Stepwise mutation of a two-helix minibinder against ribosomal protein uS9

The target is the small ribosomal subunit protein uS9 from Mycoplasma genitalium, in a sequence that may be one domain of the whole protein.

Target sequence: MDKKSFYGLGRRKSSTAKVYLYQSKDKGKITINHRNPSDYFPNKLVIQDMEQPLELTKLKDNFDINVVVKGGGFTGQAGAIRLGIVRALIKFNPDLKKLLKTKKLTTRDKRAKERKKFGLYGARRAPQFTKR

Starting design, the first template: GKKEKILIEYLDLEIEMYTEMIEDAMVIIKDFLEDPEMSLRTAMIYIKESLYDVYDDYKDDLEEKANQ

Modelled complex:
């Protein structure tokens, strides 16, 4: 067992995620509370959102990832895990910070989209009779 | 006036940052106290790294408010 890990703590709302990245020589895998992501989350889109930092950096197969997550609902937990993964990746390779920051993955959700509907005060975001 | 409002907004953001730092540290301290496999050295490293992560999250916004 390789004990060296890169640690990332992510929190969103009432969700707290502790993320441990271990470098893998085989195809990597993600474990969330001892389950694979498909068993833990009911929605594929939530899983894709959580994995976005790994896809962006093309490192998904390079790490075994253990996640311990508590609190909140699926959306909050996925956001917490995503932030934890981002923070752990930056500890693995600080040069990744620029890439992850460009996609706004390094910031806590409360600033990027405080649910104050930043995108929504573009107001006519597909008004009820208009599609974008 | 306007200067006082800017100062208050800056301090509110700074207080928010410190609050998150404390909350993250408390998560790690609880892990240390409950996990017999976690050494104090590991806990201190995780705390240090988490404080830096939070600071990095806030530093651009703090700079922006300081330059208003």

Structures and changes in binding alike are computed here, not measured in any experiment.

The first mutant carries E49D and D53P, both on helix 2 of the binder. Its computed binding goes down. In the template, E49 lies against target K91 and forms a salt bridge with it, while D53 rests on target R87 and also pairs with K91. In the mutant the model no longer places the binder with confidence, so no new contacts can be read. Aspartate keeps the charge at 49, but proline removes the one at 53 and tends to break a helix, which probably hurts. The template is unchanged.

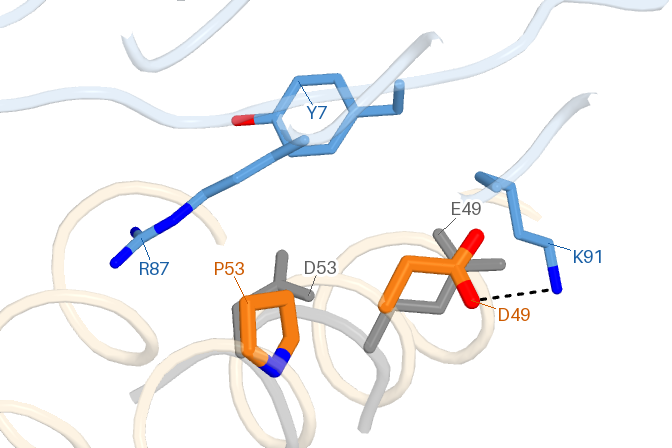
Close-up of E49D and D53P near target residues Y7, R87 and K91, with the old side chains in gray, the new ones in orange and the target in blue. Only one of the repeated predictions is pictured each time, with dashes for its possible hydrogen bonds; the description keeps to bonds found in a majority of the models.

The next mutant combines K3E, near the start of helix 1, with Y46M on helix 2. Computed binding goes down. K3 has no lasting contact with the target, whereas Y46 rests against two target tyrosines, Y7 and Y20. With both mutations the predicted placement becomes uncertain. Methionine is greasy enough to sit beside a tyrosine but lacks an aromatic ring, and that may cost something here, although the effect of K3E cannot be separated from it. Neither mutation is kept.

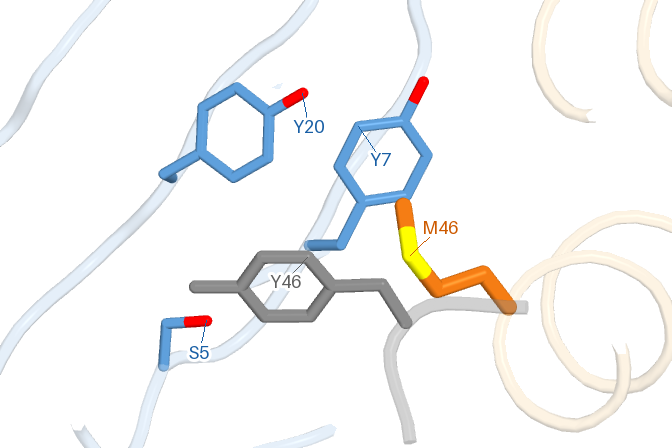
Close-up of Y46M with target residues S5, Y7 and Y20.

A third mutant pairs D31E on helix 1 with D53N on helix 2. Computed binding goes down sharply. D31 sits against target K18 and forms a salt bridge with it; D53 touches R87 and pairs with K91. Neither set of contacts can be traced in the mutant, because its pose is not reliably predicted. D53N gives up a negative charge facing two basic residues, a likely loss, while D31E keeps its charge and only lengthens the side chain. The two effects remain entangled, and the template stays.

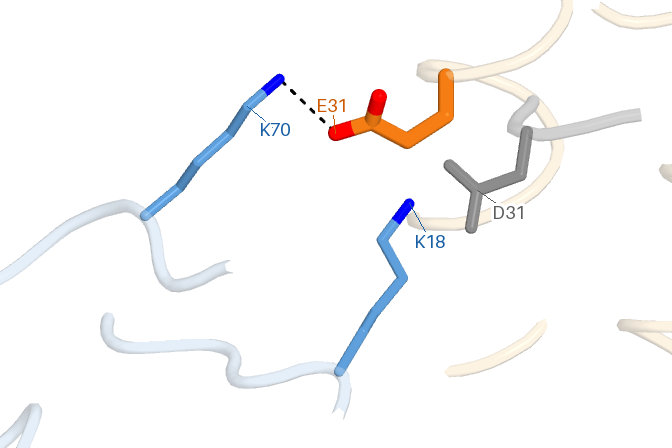
Close-up of D31E with target residues K18 and K70.

S50M and D57Y, both on helix 2, are tested together. Computed binding goes down sharply. S50 makes only light contact with target L9. D57 does more, resting on T107 and R108 and forming a salt bridge with R108. The model finds no dependable position for the mutant. Tyrosine has no negative charge to offer R108, which plausibly accounts for part of the fall, but the larger side chain at 50 may contribute too. Both positions revert.

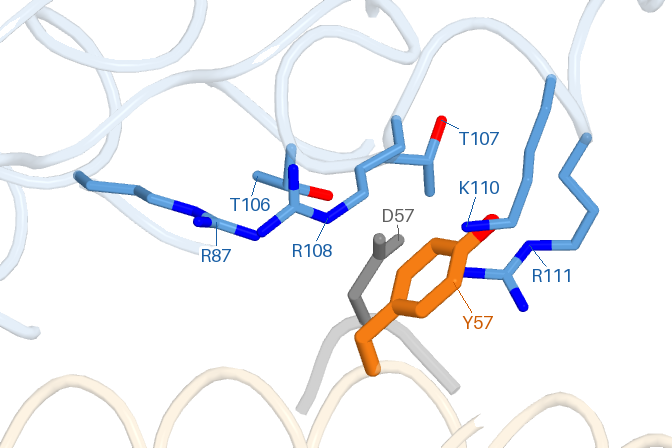
Close-up of D57Y, with the variant laid onto the earlier design's pose, and target residues R87, T106, T107, R108, K110 and R111.

In the next mutant, D31L on helix 1 is joined by V54I on helix 2. Computed binding goes down sharply. D31 supplies the salt bridge to target K18, and V54 only grazes target R87. No trustworthy arrangement is predicted once both are changed. Leucine cannot pair with a lysine, so the lost charge at 31 is the likelier problem; V54I merely enlarges one greasy side chain slightly. That remains an inference, since the mutations are not tested apart. The template does not change.

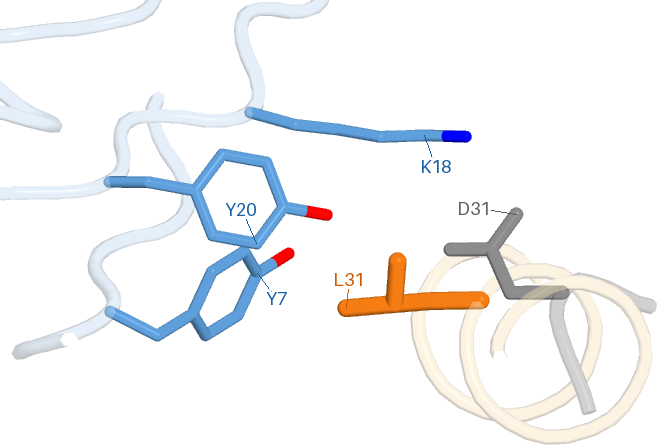
Close-up of D31L with target residues Y7, K18 and Y20.

D53E and D61Y, again on helix 2, make up the following mutant. Computed binding goes down. D53 touches target R87 and holds a salt bridge with K91, while D61 has no lasting contact in this template. The mutant's placement is too uncertain to show what replaces them. Glutamate carries the same charge as aspartate on a longer side chain, so charge alone does not explain the drop; the added length, or the loss of an acid at 61, may matter. Both are set aside.

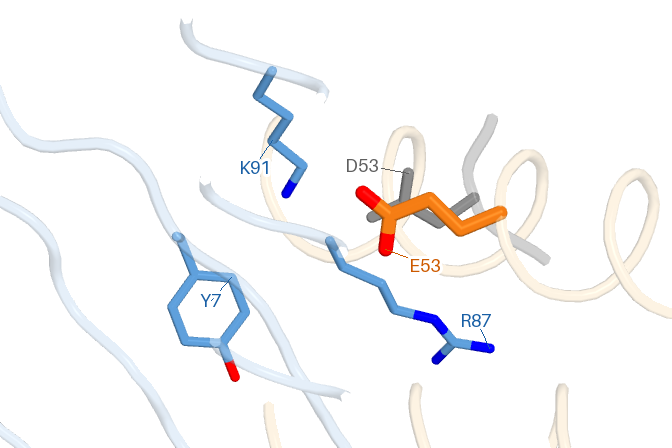
Close-up of D53E with target residues Y7, R87 and K91.

Two neighbors on helix 1 change next, K30N and D31E. Computed binding goes down. K30 lies close to target K70, a pairing of like charges, and D31 forms its salt bridge with K18. The model gives no settled pose for the mutant. Replacing K30 with a neutral residue should ease the repulsion from K70, yet no benefit appears in the combined result. The longer acid at 31 may be a poorer fit opposite K18. The template carries on as before.

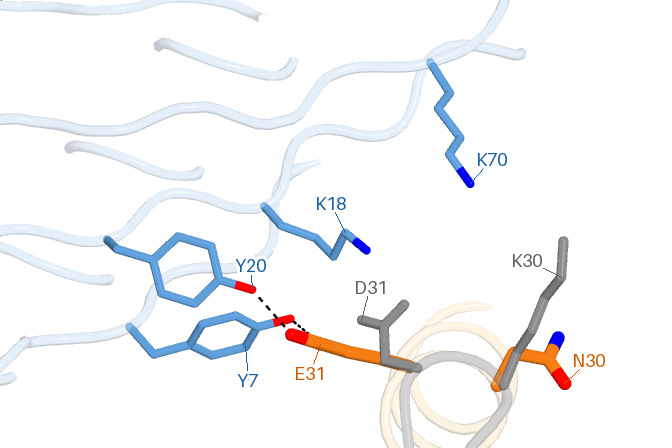
Close-up of K30N and D31E with target residues Y7, K18, Y20 and K70.

D31E also appears with K59R, the latter on helix 2. Computed binding goes down. The template has D31 paired with target K18, and K59 close to target K97, another meeting of like charges. The mutant's contacts cannot be read because its position is poorly determined. Arginine is as positive as lysine, so K59R offers no relief from K97, and D31E again keeps the charge while adding length. Which mutation costs more is unknown, and neither is carried forward.

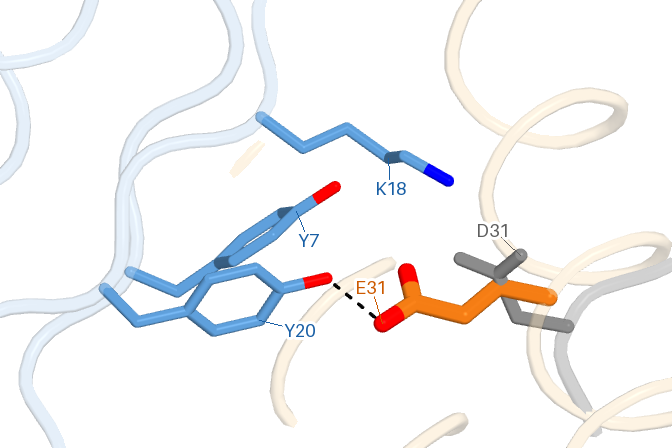
Close-up of D31E with target residues Y7, K18 and Y20.

I28V on helix 1 and Y46L on helix 2 both alter uncharged side chains. Computed binding goes down. I28 lies against target Y7 and L9, and Y46 against Y7 and Y20, so both mutations bear on Y7. The model loses its firm placement of the binder. Valine is smaller than isoleucine, and leucine has no aromatic ring; together they probably offer Y7 less surface. The template is kept.

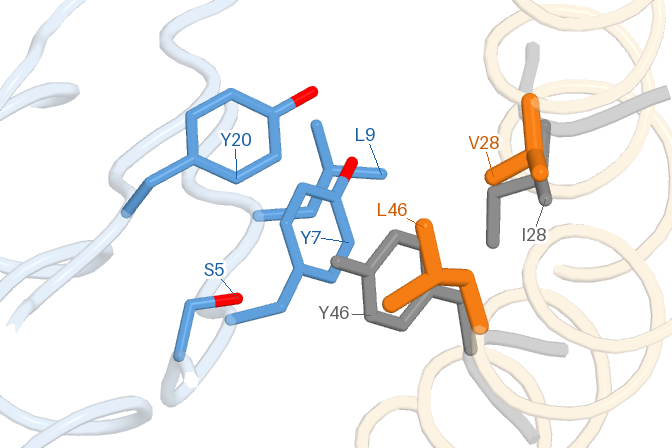
Close-up of I28V and Y46L with target residues S5, Y7, L9 and Y20.

The next mutant changes adjacent helix 1 residues, E23I and D24S. Computed binding goes up by a wide margin. In the old template E23 forms a salt bridge with target R11, and D24 pairs with both R11 and R87 while resting on L9. In the mutant I23 lies against R11, S24 touches L9 only lightly, and the binder's E20 gains a salt bridge with R11. The salt bridge from E49 to K91 is lost, though the two still touch. One reading is that E20 supplies the charge R11 needs while I23 adds greasy contact; the two mutations are not separated. Both enter the new template.

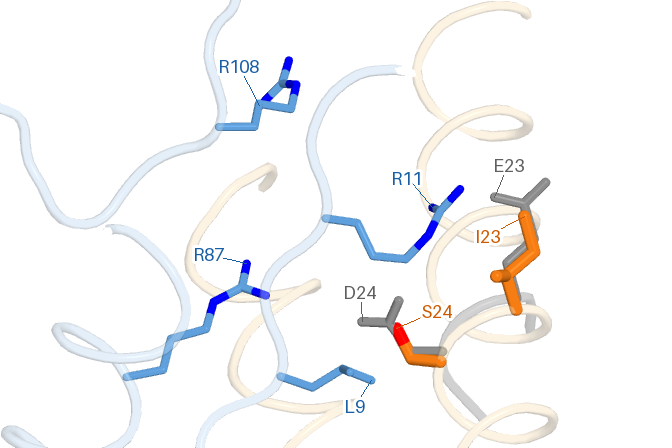
Close-up of E23I and D24S with target residues L9, R11, R87 and R108.

On this template, D35N in the loop between the helices is combined with Y46M on helix 2. Computed binding stays about level. D35 has no lasting target contact, and neither does N35. Y46 now makes a hydrogen bond to target S5 as well as touching Y7 and Y20; M46 keeps only Y7. V27 on helix 1 also loses its contact with T16. Methionine's greasy surface may make up for much of what the tyrosine gave, although the contacts alone would suggest a loss. The template stands.

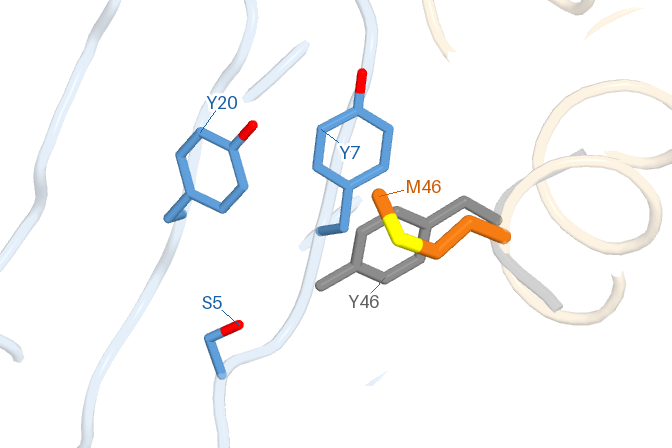
Close-up of Y46M with target residues S5, Y7 and Y20.

Y46M returns beside E49D, also on helix 2. Computed binding again holds level. M46 keeps the contact with target Y7 but gives up Y20 and the hydrogen bond to S5. D49 still rests on target K91, just as E49 does in this template. The shorter acid retains the negative charge beside the lysine, which may be why the exchange is tolerated. With no gain to show, neither mutation is adopted.

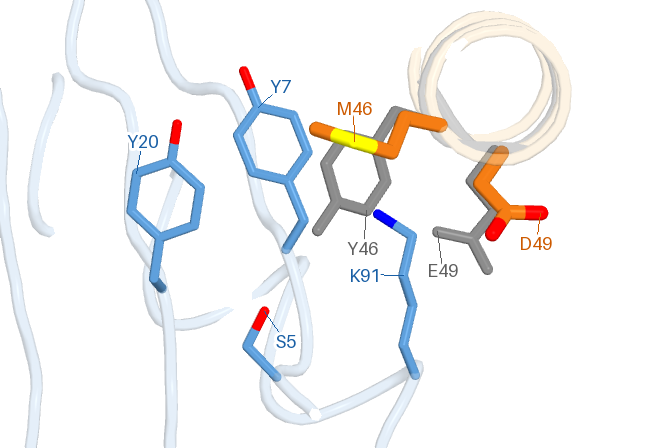
Close-up of Y46M and E49D with target residues S5, Y7, Y20 and K91.

The next pair, E20D and D31N, lies on helix 1. Computed binding goes down sharply. E20 rests on target R11 and forms a salt bridge with it, and D31 does the same with K18. The mutant has no dependable predicted pose. Asparagine is close to aspartate in size but uncharged, so the loss of attraction to K18 is a probable cause; the shorter acid at 20 may also reach R11 less well. The template keeps both original acids.

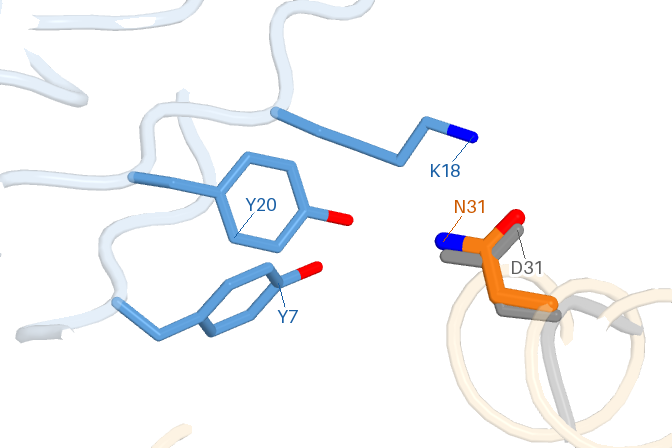
Close-up of D31N, with the variant laid onto the earlier design's pose, and target residues Y7, K18 and Y20.

E20L and I28V, two further helix 1 mutations, are made together. Computed binding goes down sharply. This time the pose can be read: L20 has only slight contact with target R11 and no salt bridge, while V28 still lies against Y7 as I28 does. V27 loses its contact with T16, and the backbone of D57 gains a hydrogen bond to R108. Losing the charge that faces R11 is the most visible change and the likeliest reason for the fall. Neither mutation is retained.

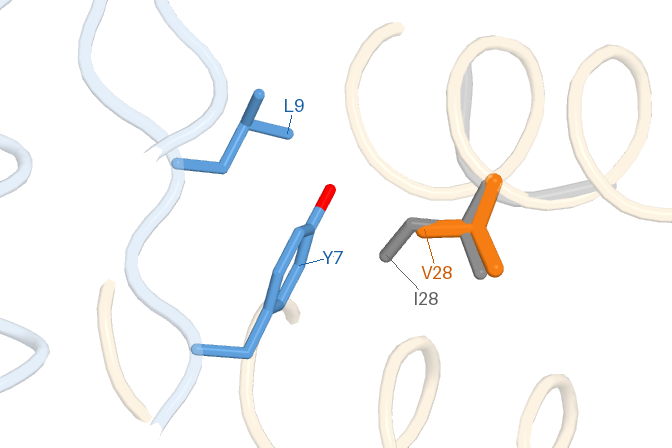
Close-up of I28V with target residues Y7 and L9.

Tyrosine then replaces an acid on each helix, as E20Y and E49Y. Computed binding goes down sharply. E20 holds its salt bridge with target R11, and E49 rests on K91. The double mutant cannot be placed with any assurance. Tyrosine could in principle lie against a basic side chain, but it brings no negative charge, and two acids facing a basic surface are gone at once. Their separate costs are not known. The template is unaltered.

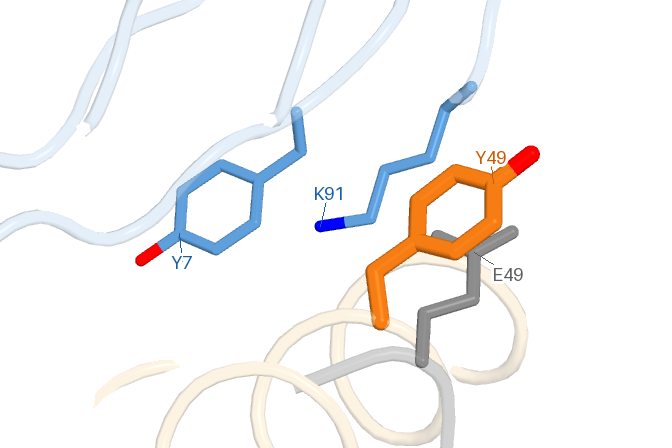
Close-up of E49Y with target residues Y7 and K91.

Y46F and D57N, both on helix 2, come next. Computed binding goes down. F46 keeps target Y7 but loses Y20 and the hydrogen bond to S5, having no hydroxyl. D57 in the template forms salt bridges with R87 and R108, touches T107 and R108, and hydrogen-bonds to the backbone of R108. N57 instead hydrogen-bonds to R87 and to the backbone of T106. The binder's Y58 also loses its hydrogen bond to R108. The missing charge at 57 probably weighs most, though the two mutations are not tested separately. Both are dropped.

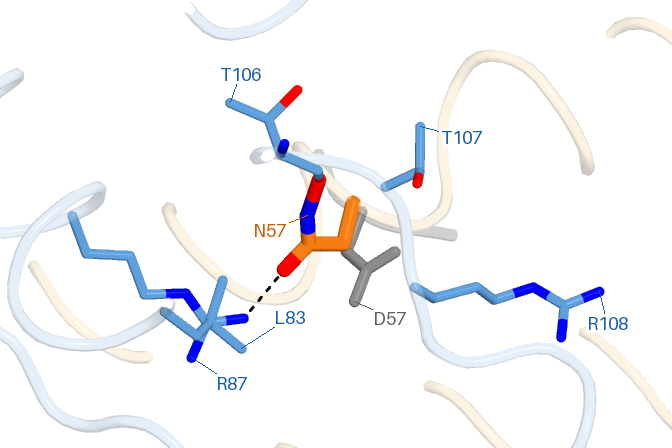
Close-up of D57N with target residues L83, R87, T106, T107 and R108.

M26K on helix 1 is paired with S50T on helix 2. Computed binding goes up. Neither M26 nor K26 has a lasting contact with the target. S50 touches target Y7 and L9 only lightly, whereas T50 rests more firmly on L9. Threonine's extra methyl group suits a greasy neighbor such as leucine and may explain some of the gain, but the contacts do not show what M26K does, so its share stays open. Both mutations join the template.

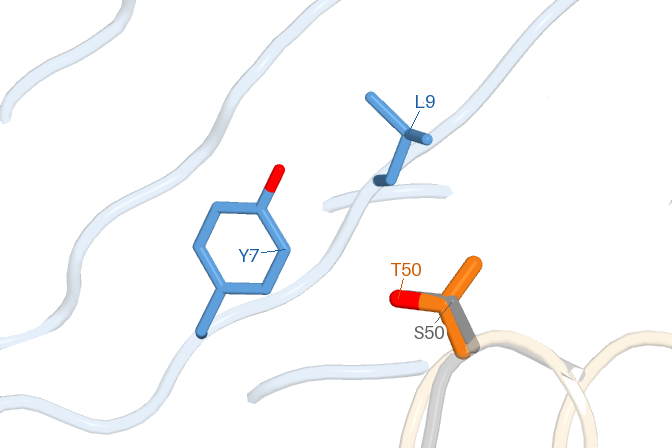
Close-up of S50T with target residues Y7 and L9.

S24W on helix 1 is combined with D53E on helix 2. Computed binding goes down sharply. S24 makes slight contact with target L9 and R11, and D53 touches R87 while pairing with K91. The mutant is left without a clear predicted position. Tryptophan is far bulkier than serine and may not fit the space near L9 and R11, while D53E again lengthens an acid without changing its charge. The result does not divide the blame, and the template remains.

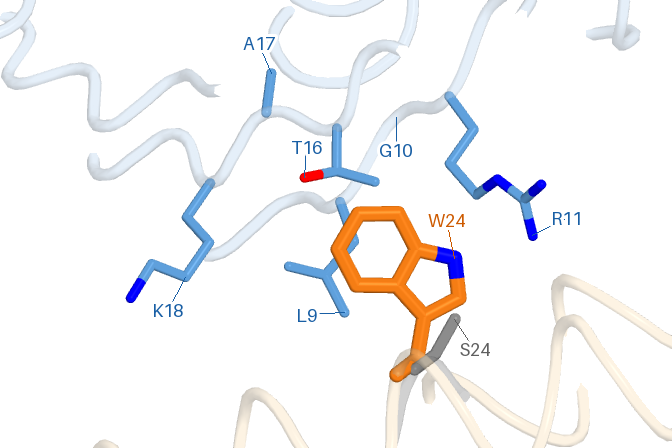
Close-up of S24W with target residues L9, G10, R11, T16, A17 and K18.

The best design by prediction is therefore the template carrying E23I, D24S, M26K and S50T. Its computed binding is far above that of the starting design, and its interface is confidently modelled.

Final design: GKKEKILIEYLDLEIEMYTEMIISAKVIIKDFLEDPEMSLRTAMIYIKETLYDVYDDYKDDLEEKANQ

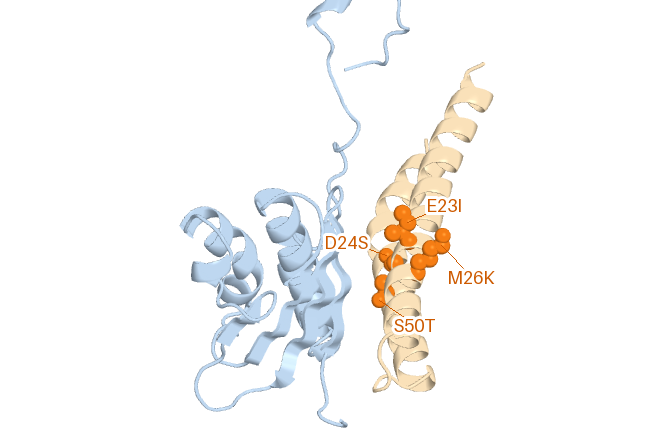
The whole final complex, with the target in pale blue, the binder in pale orange and the side chains that differ from the start shown as orange spheres.

What this target wants, according to the predictions, is a binder with well-placed acids around a small greasy center. On helix 1, E20 faces target R11 and D31 faces K18. Replacing E20 with aspartate, leucine or tyrosine always accompanies a sharp fall, and every change at D31, whether to glutamate, asparagine or leucine, accompanies a loss. The predictions favor keeping glutamate at 20 and aspartate at 31, though each was always changed along with another residue.

On helix 2, D53 serves R87 and K91, and D57 serves R87 and R108. Proline, asparagine and glutamate at 53 all appear in weaker mutants, as do tyrosine and asparagine at 57, so aspartate is the favored choice at both, with the same reservation. Position 49 seems more forgiving: aspartate is tolerated beside K91 in one pairing, while tyrosine appears in a sharp loss. In the final model D56, D60 and D61 also pair with basic target residues, K97, K101 and R108 with K110 respectively, and are sensible to keep.

The greasy center involves target Y7, L9 and Y20. Tyrosine at 46 is a sound choice; methionine can match it on the improved template, while leucine and phenylalanine appear only in weaker mutants. Isoleucine at 28 and threonine at 50 fit beside Y7 and L9, respectively. Position 23 suits isoleucine against R11 when E20 supplies the charge, and 24 seems to want something small, such as serine, not tryptophan.

More negative charge is not always better, since the largest gain comes with two acids removed. The predictions favor keeping the acids that have clear basic partners, avoiding neutral or bulky replacements for them, and not assuming that glutamate and aspartate are interchangeable.